The surface covered by this antibody Fv consists of β-strands and neighboring loops on a DUF951 domain-containing protein from the Terrabacteria group. It mixes arginines with small nonpolar patches and exposed backbone.

Target sequence: MRTVQVHLDDRVEMRKPHPCGGRTWRIVRVGADIGMVCETCGRRVLIPRDVFNKRVKRVLPSQDETATGGVS

Starting Fv: VH: QVQLVQSGAEVKKPGASVKVSCKASGYTSTFGAYHWVRQAPGQGLEWMGLINAYTGYTNYHQNFKDRVTMTRDTSISTAYMELSRLRSDDTAVYYCARDDYNEDGNQYTAPWGQGTTVTVSS VL: DIVMSQSPSSLSASVGDRVTITCKSSQSIYYELDGDNDLAWYQQKPGKSPKLLIYWAYKRLSGVPDRFSGSGSGTDFTLTISSLQPEDFATYYCQQFLKGLTFGQGTKLEIK

A model of the two together, with the target as the first chain:
């Protein structure tokens, strides 16, 4: 069973993009459910944590300008 | 209660540009988009595009992509839509509308601004 | 674009009638991530901005009378006014908000 750790203001990529074409979401709520907002169109969703764990592709690097070698 | 107040009516000649403002007052969610929608006389509603209020990202409808620019100034809670190379068939009422969320986080698009009449005539 | 087709384009009805307006989308507007249909209904009176009545296919916005109800899923949606009042004379639009905003062409409701 996959568990993905996230915190408020983390950016994530979901396995399936939002229909608007947006690829990235920002975490706005962490609890029994995960709240996310599409960074392109502002669509907000609230999904159960087990659904989030199955559907998240990855947590994106911090915006503290940390680009790790080999990552763009 | 959130209100959107738009700039006043404009009369323009073909080939000119128009820039409409939309000022939000009252509390708005940090997230969500401003939408721009126009309505020609006697016609239905036509979505022109959106700007994400937080990120500034835009998504323009294909019909306007070459002529529209949407911006926002977060310091004064104001969105702008500029339409260039105006034609007579751009005569319409231009509305802004803002996304909001209910207590459960369900998204909807309200309120709407009062509309800005833009008349394009020779 | 997701095309929204309303039916009928206009109708006349009497006060007290039950009125039904239908809306069909060119593709499903069910968003599987949060399990909801991204459909809204608006009322517009002449010279006024559109007024949101229903969102998420069935949720009434606060202050909207309970004679307005929405139903449907996937591609087929319905707005019902259970007992038409004189103030309900208006044009009604359905709207999807899954991918941008797309509006139906409108239904003009005239009171006999």
């Amino acid at each position: 069973m996959r568990t993905v750790q996230v915190h408020l203001d983390d950016r994530v990529e979901m396995r399936k993009p939002h229909p608007c074409g947006g690829r990235t979401w920002r975490i706005v709520r962490v609890g029994a459910d995960i709240g996310m907002v599409c960074e392109t169109c502002g669509r907000r969703v609230l999904i159960p944590r087990d659904v989030f764990n199955k559907r998240v592709k990855r947590v994106l690097p911090s915006q503290d300008e940390t680009a790790t070698g080999g990552v763009s | 209660q959130v209100q959107l107040v738009q700039s006043g009516a404009e009369v323009k000649k073909p080939g000119a540009s128009v820039k409409v403002s939309c000022k939000a007052s009252g509390y708005t969610s940090t997230f969500g988009a401003y939408h721009w929608v126009r309505q020609a006389p006697g016609q239905g509603l036509e979505w022109m595009g959106l700007i994400n209020a937080y990120t500034g990202y835009t998504n323009y409808h294909q019909n306007f992509k070459d002529r529209v620019t949407m911006t926002r100034d977060t310091s004064i809670s104001t969105a702008y839509m500029e339409l260039s190379r105006l034609r007579s068939d751009d005569t319409a009422v231009y509305y802004c509308a803002r996304d909001d969320y209910n207590e459960d986080g369900n998204q909807y698009t309200a309120p709407w601004g009062q509309g800005t009449t833009v008349t394009v005539s020779s | 674009d997701i095309v929204m087709s309303q039916s009928p384009s206009s109708l006349s009805a009497s006060v007290g009638d039950r009125v039904t307006i239908t809306c069909k989308s060119s593709q499903s507007i069910y968003y599987e991530l949060d399990g909801d249909n991204d459909l809204a209904w608006y009322q517009q009176k002449p010279g006024k901005s559109p007024k949101l009545l229903i969102y998420w296919a069935y949720k009434r916005l606060s202050g909207v009378p309970d004679r307005f109800s929405g139903s449907g899923s996937g591609t087929d949606f319905t707005l019902t006014i259970s007992s038409l009042q004189p103030e309900d004379f208006a044009t009604y639009y359905c709207q999807q908000f899954l991918k941008g905003l797309t509006f139906g062409q409108g239904t003009k409701l005239e009171i006999k």

All structures and binding effects described here come from prediction, and none from measurement. Binder residues are marked HC (heavy chain) or LC (light chain), and unmarked residues belong to the target. Numbering runs sequentially along each chain, and the starting Fv is the current lead until a candidate outperforms it.

The first candidate is HC Tyr54Leu/LC Tyr31Gly. HC Tyr54, in CDR-H2, rests against the target's Arg26, while LC Tyr31, in CDR-L1, covers His18, Pro19, Arg43 and Val45. The result is parity in predicted affinity, so the lead is unchanged. The leucine only grazes Arg26 and the glycine has no lasting contact, but LC Phe97 now lies against Arg43 and hydrogen-bonds to it through its own backbone. This may offset the loss of the rings.

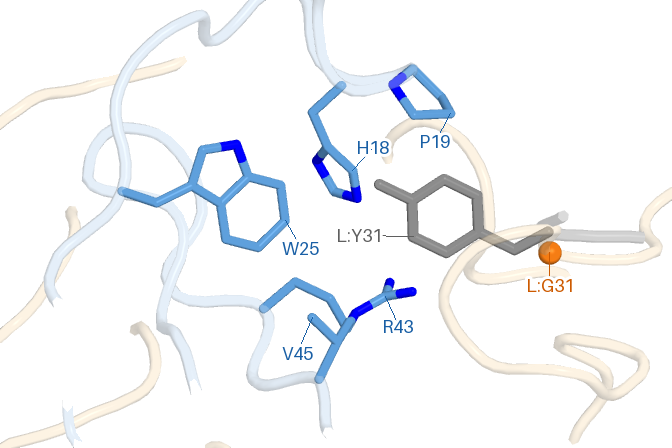
LC Tyr31Gly, with the old side chain in gray, the new residue in orange, and target residues His18, Pro19, Trp25, Arg43 and Val45 in blue. Only one of the repeated predictions is pictured each time, with dashes for its possible hydrogen bonds; a bond that most other predictions lack is treated as absent in the text.

LC Tyr31Thr replaces the same ring, which spans His18, Pro19, Arg43 and Val45, with a short branched side chain. In this model, it appears to leave the Fv far worse at binding. No reliable bound structure emerges. Perhaps threonine offers neither the reach of tyrosine nor the flexibility of glycine.

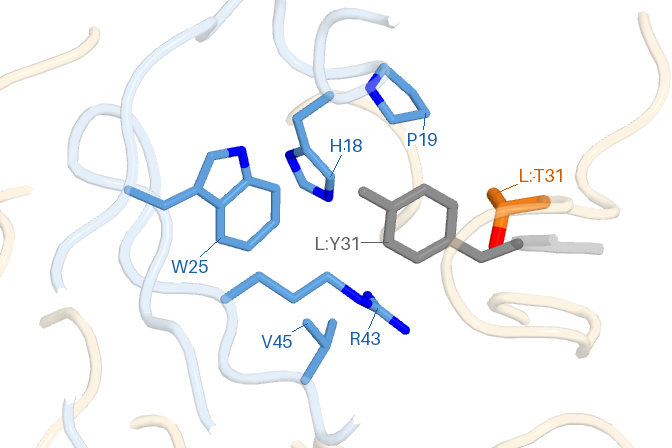
LC Tyr31Thr beside target residues His18, Pro19, Trp25, Arg43 and Val45.

HC Ala33Val enlarges a CDR-H1 residue that just brushes Cys41. In silico, affinity declines relative to the current lead. The valine's contacts cannot be assigned with confidence, but there may be little room for extra methyl groups beside this target loop.

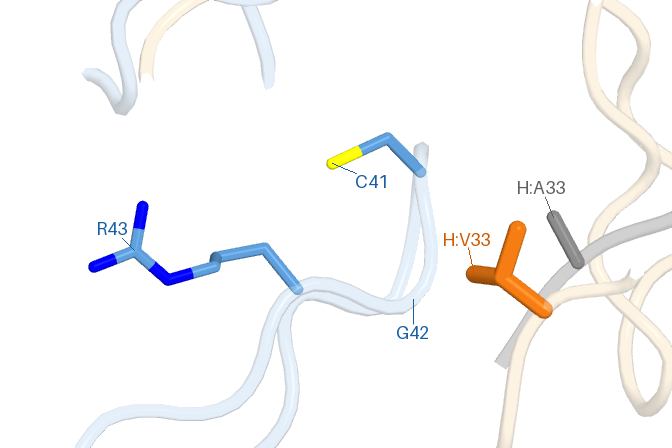
HC Ala33Val near target residues Cys41, Gly42 and Arg43.

HC Tyr57Ile alters a CDR-H2 residue lying across Glu39 and Thr40. Relative to the current lead, it strengthens the predicted association and is carried forward. Isoleucine keeps only the contact with Thr40. A compact aliphatic group may fit the threonine's methyl better than a ring does, though the contacts alone do not explain the gain.

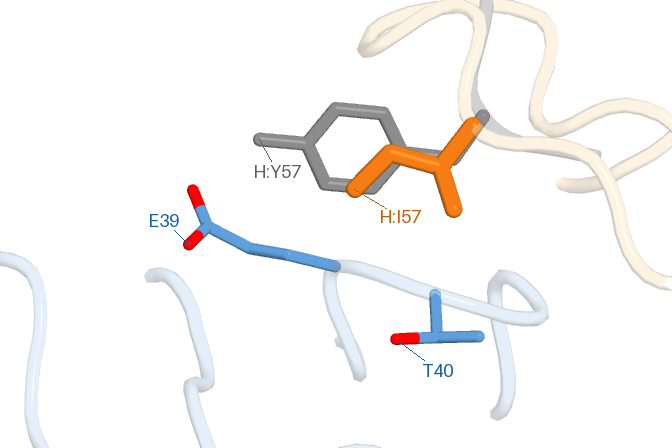
HC Tyr57Ile with target residues Glu39 and Thr40.

LC Asp34Trp removes a CDR-L1 carboxylate that forms a salt bridge with Arg43, from a residue that also touches Val45. The mutation deserves a look because it greatly impairs modelled binding. Tryptophan settles against Arg44 and Val45 but cannot balance a positive charge. The added surface probably fails to repay the lost ion pair.

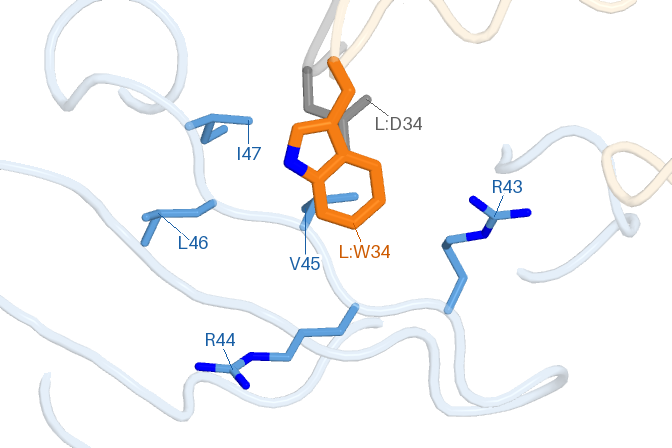
LC Asp34Trp along the target strand from Arg43 to Ile47.

HC Asn52Leu/LC Leu98Trp changes both chains. HC Asn52, in CDR-H2, hydrogen-bonds to the backbone of Cys38 and Glu39, and LC Leu98, in CDR-L3, leans on Pro19. The candidate shows a large loss of predicted affinity, and its placement is uncertain. Leucine cannot make the amide's hydrogen bonds, a plausible cost, although the tryptophan may share responsibility.

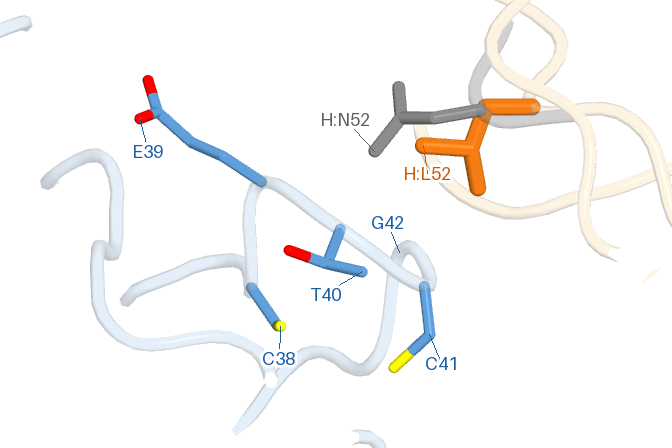
HC Asn52Leu beside target residues Cys38 through Gly42.

HC Asn52Trp changes only the amide that holds the backbone of Cys38 and Glu39. The modelled Fv appears much worse at binding, with no dependable arrangement on the target. An indole is probably too large to take up asparagine's close hydrogen-bonding geometry.

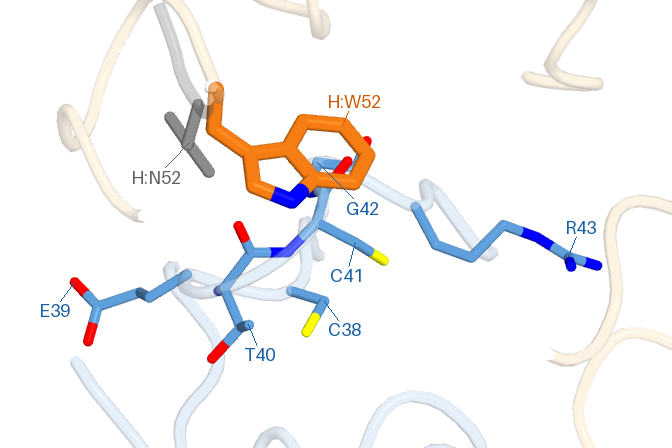
HC Asn52Trp laid onto the earlier design's pose, with target residues Cys38 through Arg43.

HC Asn52Tyr/HC Tyr101Asp replaces that amide along with a CDR-H3 tyrosine that bonds to the Gly42 backbone and lies against Arg44. Computed affinity falls far below that of the current lead. The new contacts are unresolved and the mutations cannot be separated, but the shared fate of the leucine, tryptophan and tyrosine candidates suggests that HC position 52 needs a small polar group.

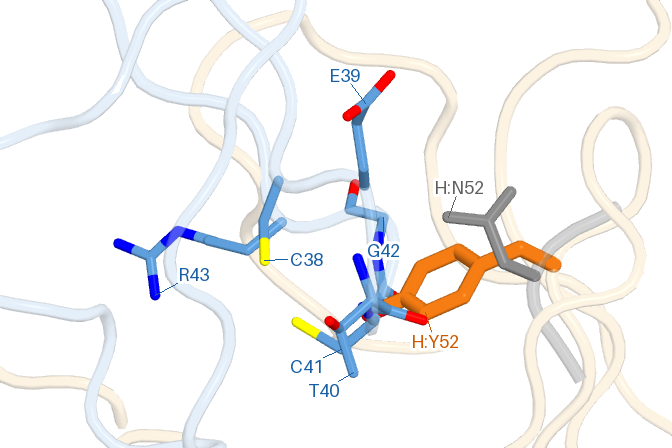
HC Asn52Tyr superimposed on the earlier design's pose, with target residues Cys38 through Arg43.

In HC Gly105Ser/LC Leu33Trp, the original CDR-H3 glycine scarcely reaches Arg44, while the CDR-L1 leucine sits among Trp25, Val45 and Ile47. The pair leaves the predicted association about level with the current lead and is not kept. Serine makes no persistent contact, and tryptophan meets Met14, His18, Trp25 and Met36. HC Glu103 gains salt bridges to Arg29 and Arg44, while LC Asp34 leaves Val45. One set of interactions seems to have been traded for another of similar value.

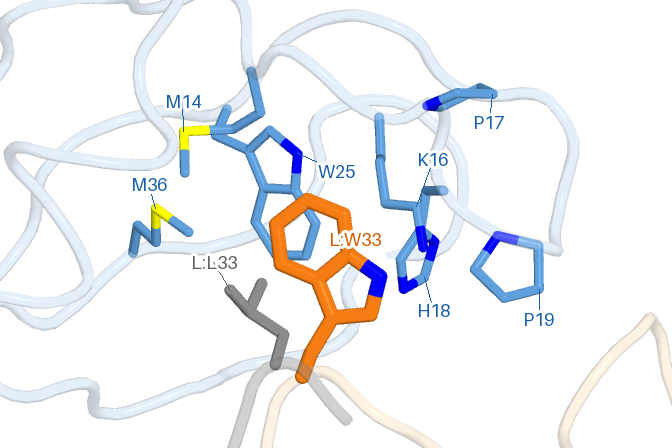
LC Leu33Trp with target residues including Met14, His18, Trp25 and Met36.

LC Leu98Phe puts an aromatic ring in place of the leucine on Pro19. It is instructive because it impairs predicted binding. Phenylalanine still touches Pro19, so the difference may lie in how a rigid, flat side chain fits the space.

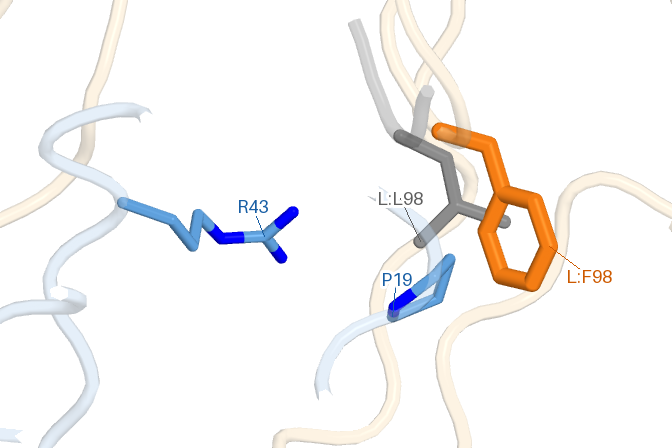
LC Leu98Phe near target residues Pro19 and Arg43.

LC Leu98Tyr brings a hydroxyl-bearing ring to the same Pro19 contact. The outcome is a loss of predicted affinity. Tyrosine remains against the proline, but LC Tyr31 loses touch with Val45. Although aromatic rings often pair well with proline, this site seems to prefer leucine's shape.

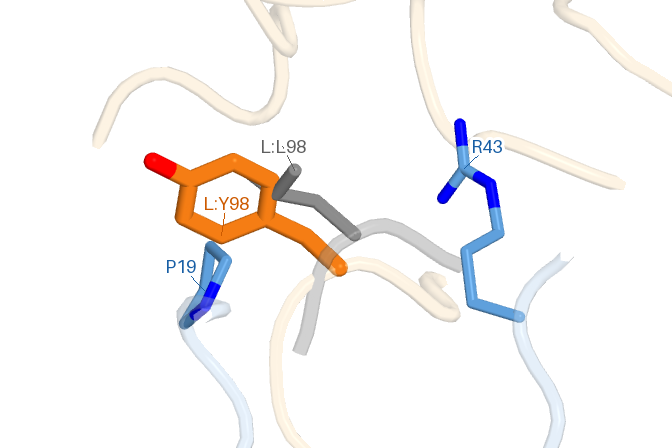
LC Leu98Tyr near target residues Pro19 and Arg43.

HC Tyr101Val/LC Asp38Tyr replaces the tyrosine that engages Gly42 and Arg44, together with a CDR-L1 aspartate salt-bridged to Arg43. In this model, the Fv appears better at binding, and both mutations join HC Tyr57Ile in the current lead. Valine retains contact with Arg44, and the new tyrosine lies against Arg43. HC Gln107, in CDR-H3, now hydrogen-bonds to the Gly42 backbone and to Arg43, and presses against Arg44. These interactions may outweigh the lost salt bridges from LC Asp38 and LC Asp34, and the departure of LC Tyr31 and LC Leu33 from Val45. Neither mutation can be credited alone.

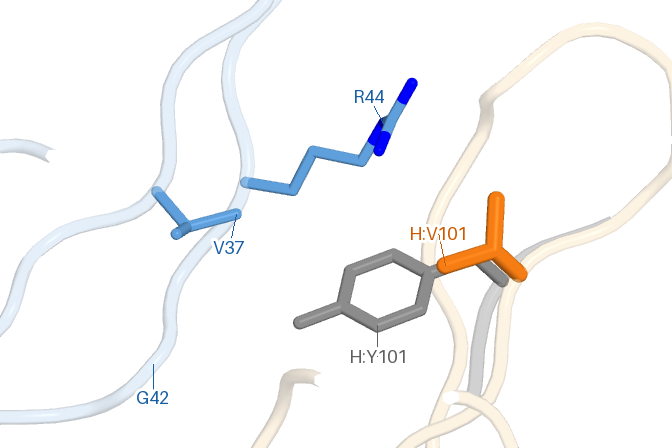
HC Tyr101Val with target residues Val37, Gly42 and Arg44.

HC Leu50Ile moves the branch point of a CDR-H2 side chain that touches Cys41. In silico, affinity drops sharply from the current lead. Isoleucine still reaches Cys41, but HC Phe31 loses contact with Arg26 and HC Asn52 loses its bond to the Cys38 backbone. Branching nearer the main chain may displace neighboring residues, making an apparently conservative exchange costly.

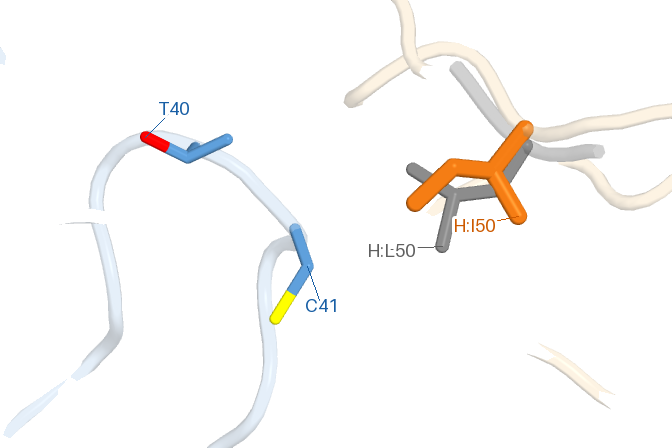
HC Leu50Ile beside target residues Thr40 and Cys41.

LC Tyr31His substitutes a smaller, more polar ring for the tyrosine, which in the current lead covers His18 and Pro19. The predicted association weakens greatly. Histidine keeps only Pro19, HC Gln107 loses its bonds to Gly42 and Arg43, and HC Phe31 leaves Arg26. As with threonine, a partial replacement may seat the Fv poorly without allowing the adjustment that glycine might permit.

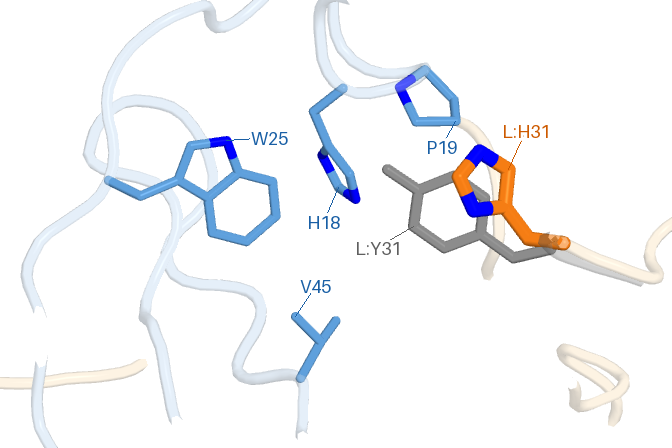
LC Tyr31His with target residues His18, Pro19, Trp25 and Val45.

HC Val101Tyr/HC Gln107Ser restores tyrosine where valine meets Arg44, and shortens the glutamine that bonds to Arg43 and the backbone of Gly42 and Arg44. The pair merits attention because it hardly moves predicted binding, and the current lead stands. Tyrosine contacts Arg44, and serine keeps the bond to its backbone. Arg43 loses LC Tyr38 but gains a salt bridge with HC Asp99 and a hydrogen bond with HC Thr109, suggesting that different partners can satisfy this arginine.

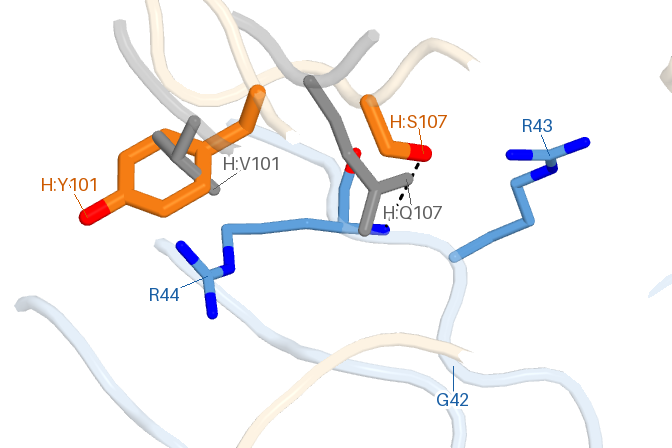
HC Val101Tyr/HC Gln107Ser beside target residues Gly42, Arg43 and Arg44.

HC Ala33Ile places a larger branched residue where alanine skims Cys41. The loss in predicted affinity is large. Isoleucine reaches Gly42, but HC Phe31 and HC Tyr54 both part from Arg26, and HC Asn52 loses its bond to Cys38. Taken with the valine candidate, this suggests that bulk here pushes the heavy-chain loops away from the target.

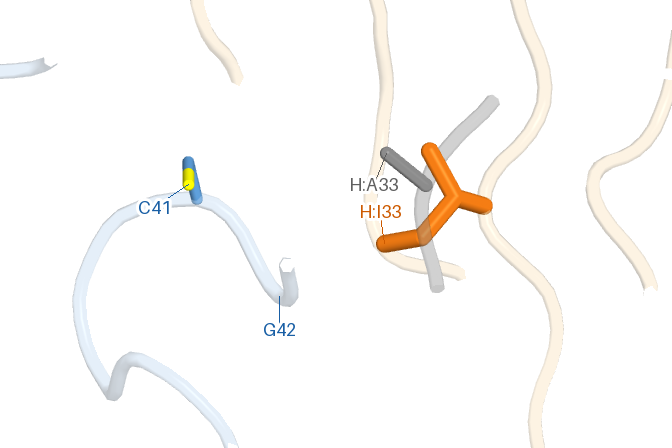
HC Ala33Ile near target residues Cys41 and Gly42.

HC Gly32Tyr/LC Leu33Asp changes a CDR-H1 glycine in faint contact with Gly42 and the leucine now resting on Ile47 and Arg55. In the model, this Fv appears far worse at binding and cannot be positioned reliably. Crowding by tyrosine and a charge beside a nonpolar patch are both possible causes.

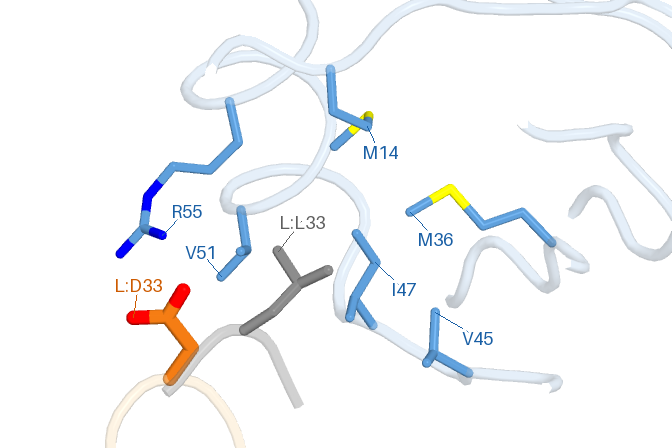
LC Leu33Asp laid onto the earlier design's pose, with target residues including Met14, Val45, Ile47 and Arg55.

LC Asp36Ile removes a charge from a CDR-L1 position with no sustained target contact. Computed affinity improves over the current lead, and the mutation is kept. Isoleucine makes no lasting contact either, yet HC Asp99 gains a salt bridge to Arg43, LC Tyr31 regains Val45, and LC Leu33 reaches Met14. The effect is probably indirect, perhaps through the shape of the loop.

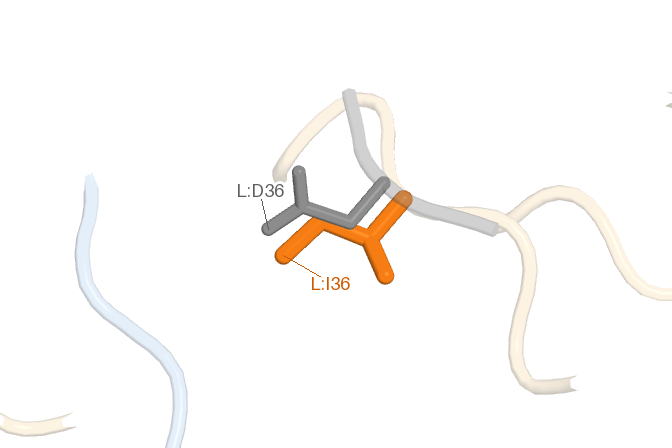
LC Asp36Ile, with no target residue close enough to be drawn.

The best design overall is HC Tyr57Ile/HC Tyr101Val/LC Asp36Ile/LC Asp38Tyr. It is predicted to bind far better than the starting Fv, and its interface is modelled with confidence.

Its sequence: VH: QVQLVQSGAEVKKPGASVKVSCKASGYTSTFGAYHWVRQAPGQGLEWMGLINAYTGITNYHQNFKDRVTMTRDTSISTAYMELSRLRSDDTAVYYCARDDVNEDGNQYTAPWGQGTTVTVSS VL: DIVMSQSPSSLSASVGDRVTITCKSSQSIYYELDGINYLAWYQQKPGKSPKLLIYWAYKRLSGVPDRFSGSGSGTDFTLTISSLQPEDFATYYCQQFLKGLTFGQGTKLEIK

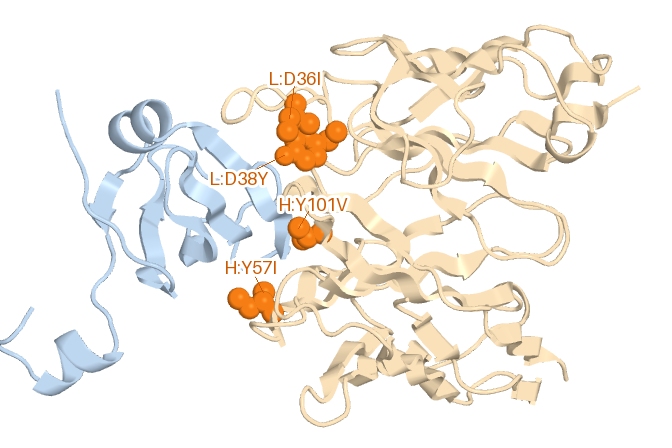
The whole final complex, with the target in pale blue, the binder in pale orange, and side chains that differ from the start as orange spheres.

The predictions favor a binder that fits closely along the target from Cys38 to Arg44. HC Asn52 and HC Thr55 supply small polar groups for the exposed backbone, HC Leu50 and HC Ile57 supply aliphatic contacts with Cys41 and Thr40, and HC Ala33 stays small. Nearby, HC Phe31 covers Arg26, Val28 and Val37. Arg43 accepts several combinations of partners: the best design offers charge from HC Asp99, hydrogen bonding from HC Gln107, and rings from LC Tyr38 and LC Phe97, with HC Val101 against the adjacent Arg44.

Around Pro19 and Val45, the predictions favor tyrosine at LC position 31, leucine at LC position 98 and a hydrophobic residue at LC position 33, supported by isoleucine at LC position 36. They argue against added bulk at HC positions 33 and 52, isoleucine at HC position 50, threonine or histidine at LC position 31, tryptophan in place of LC Asp34, and aromatic rings at LC position 98.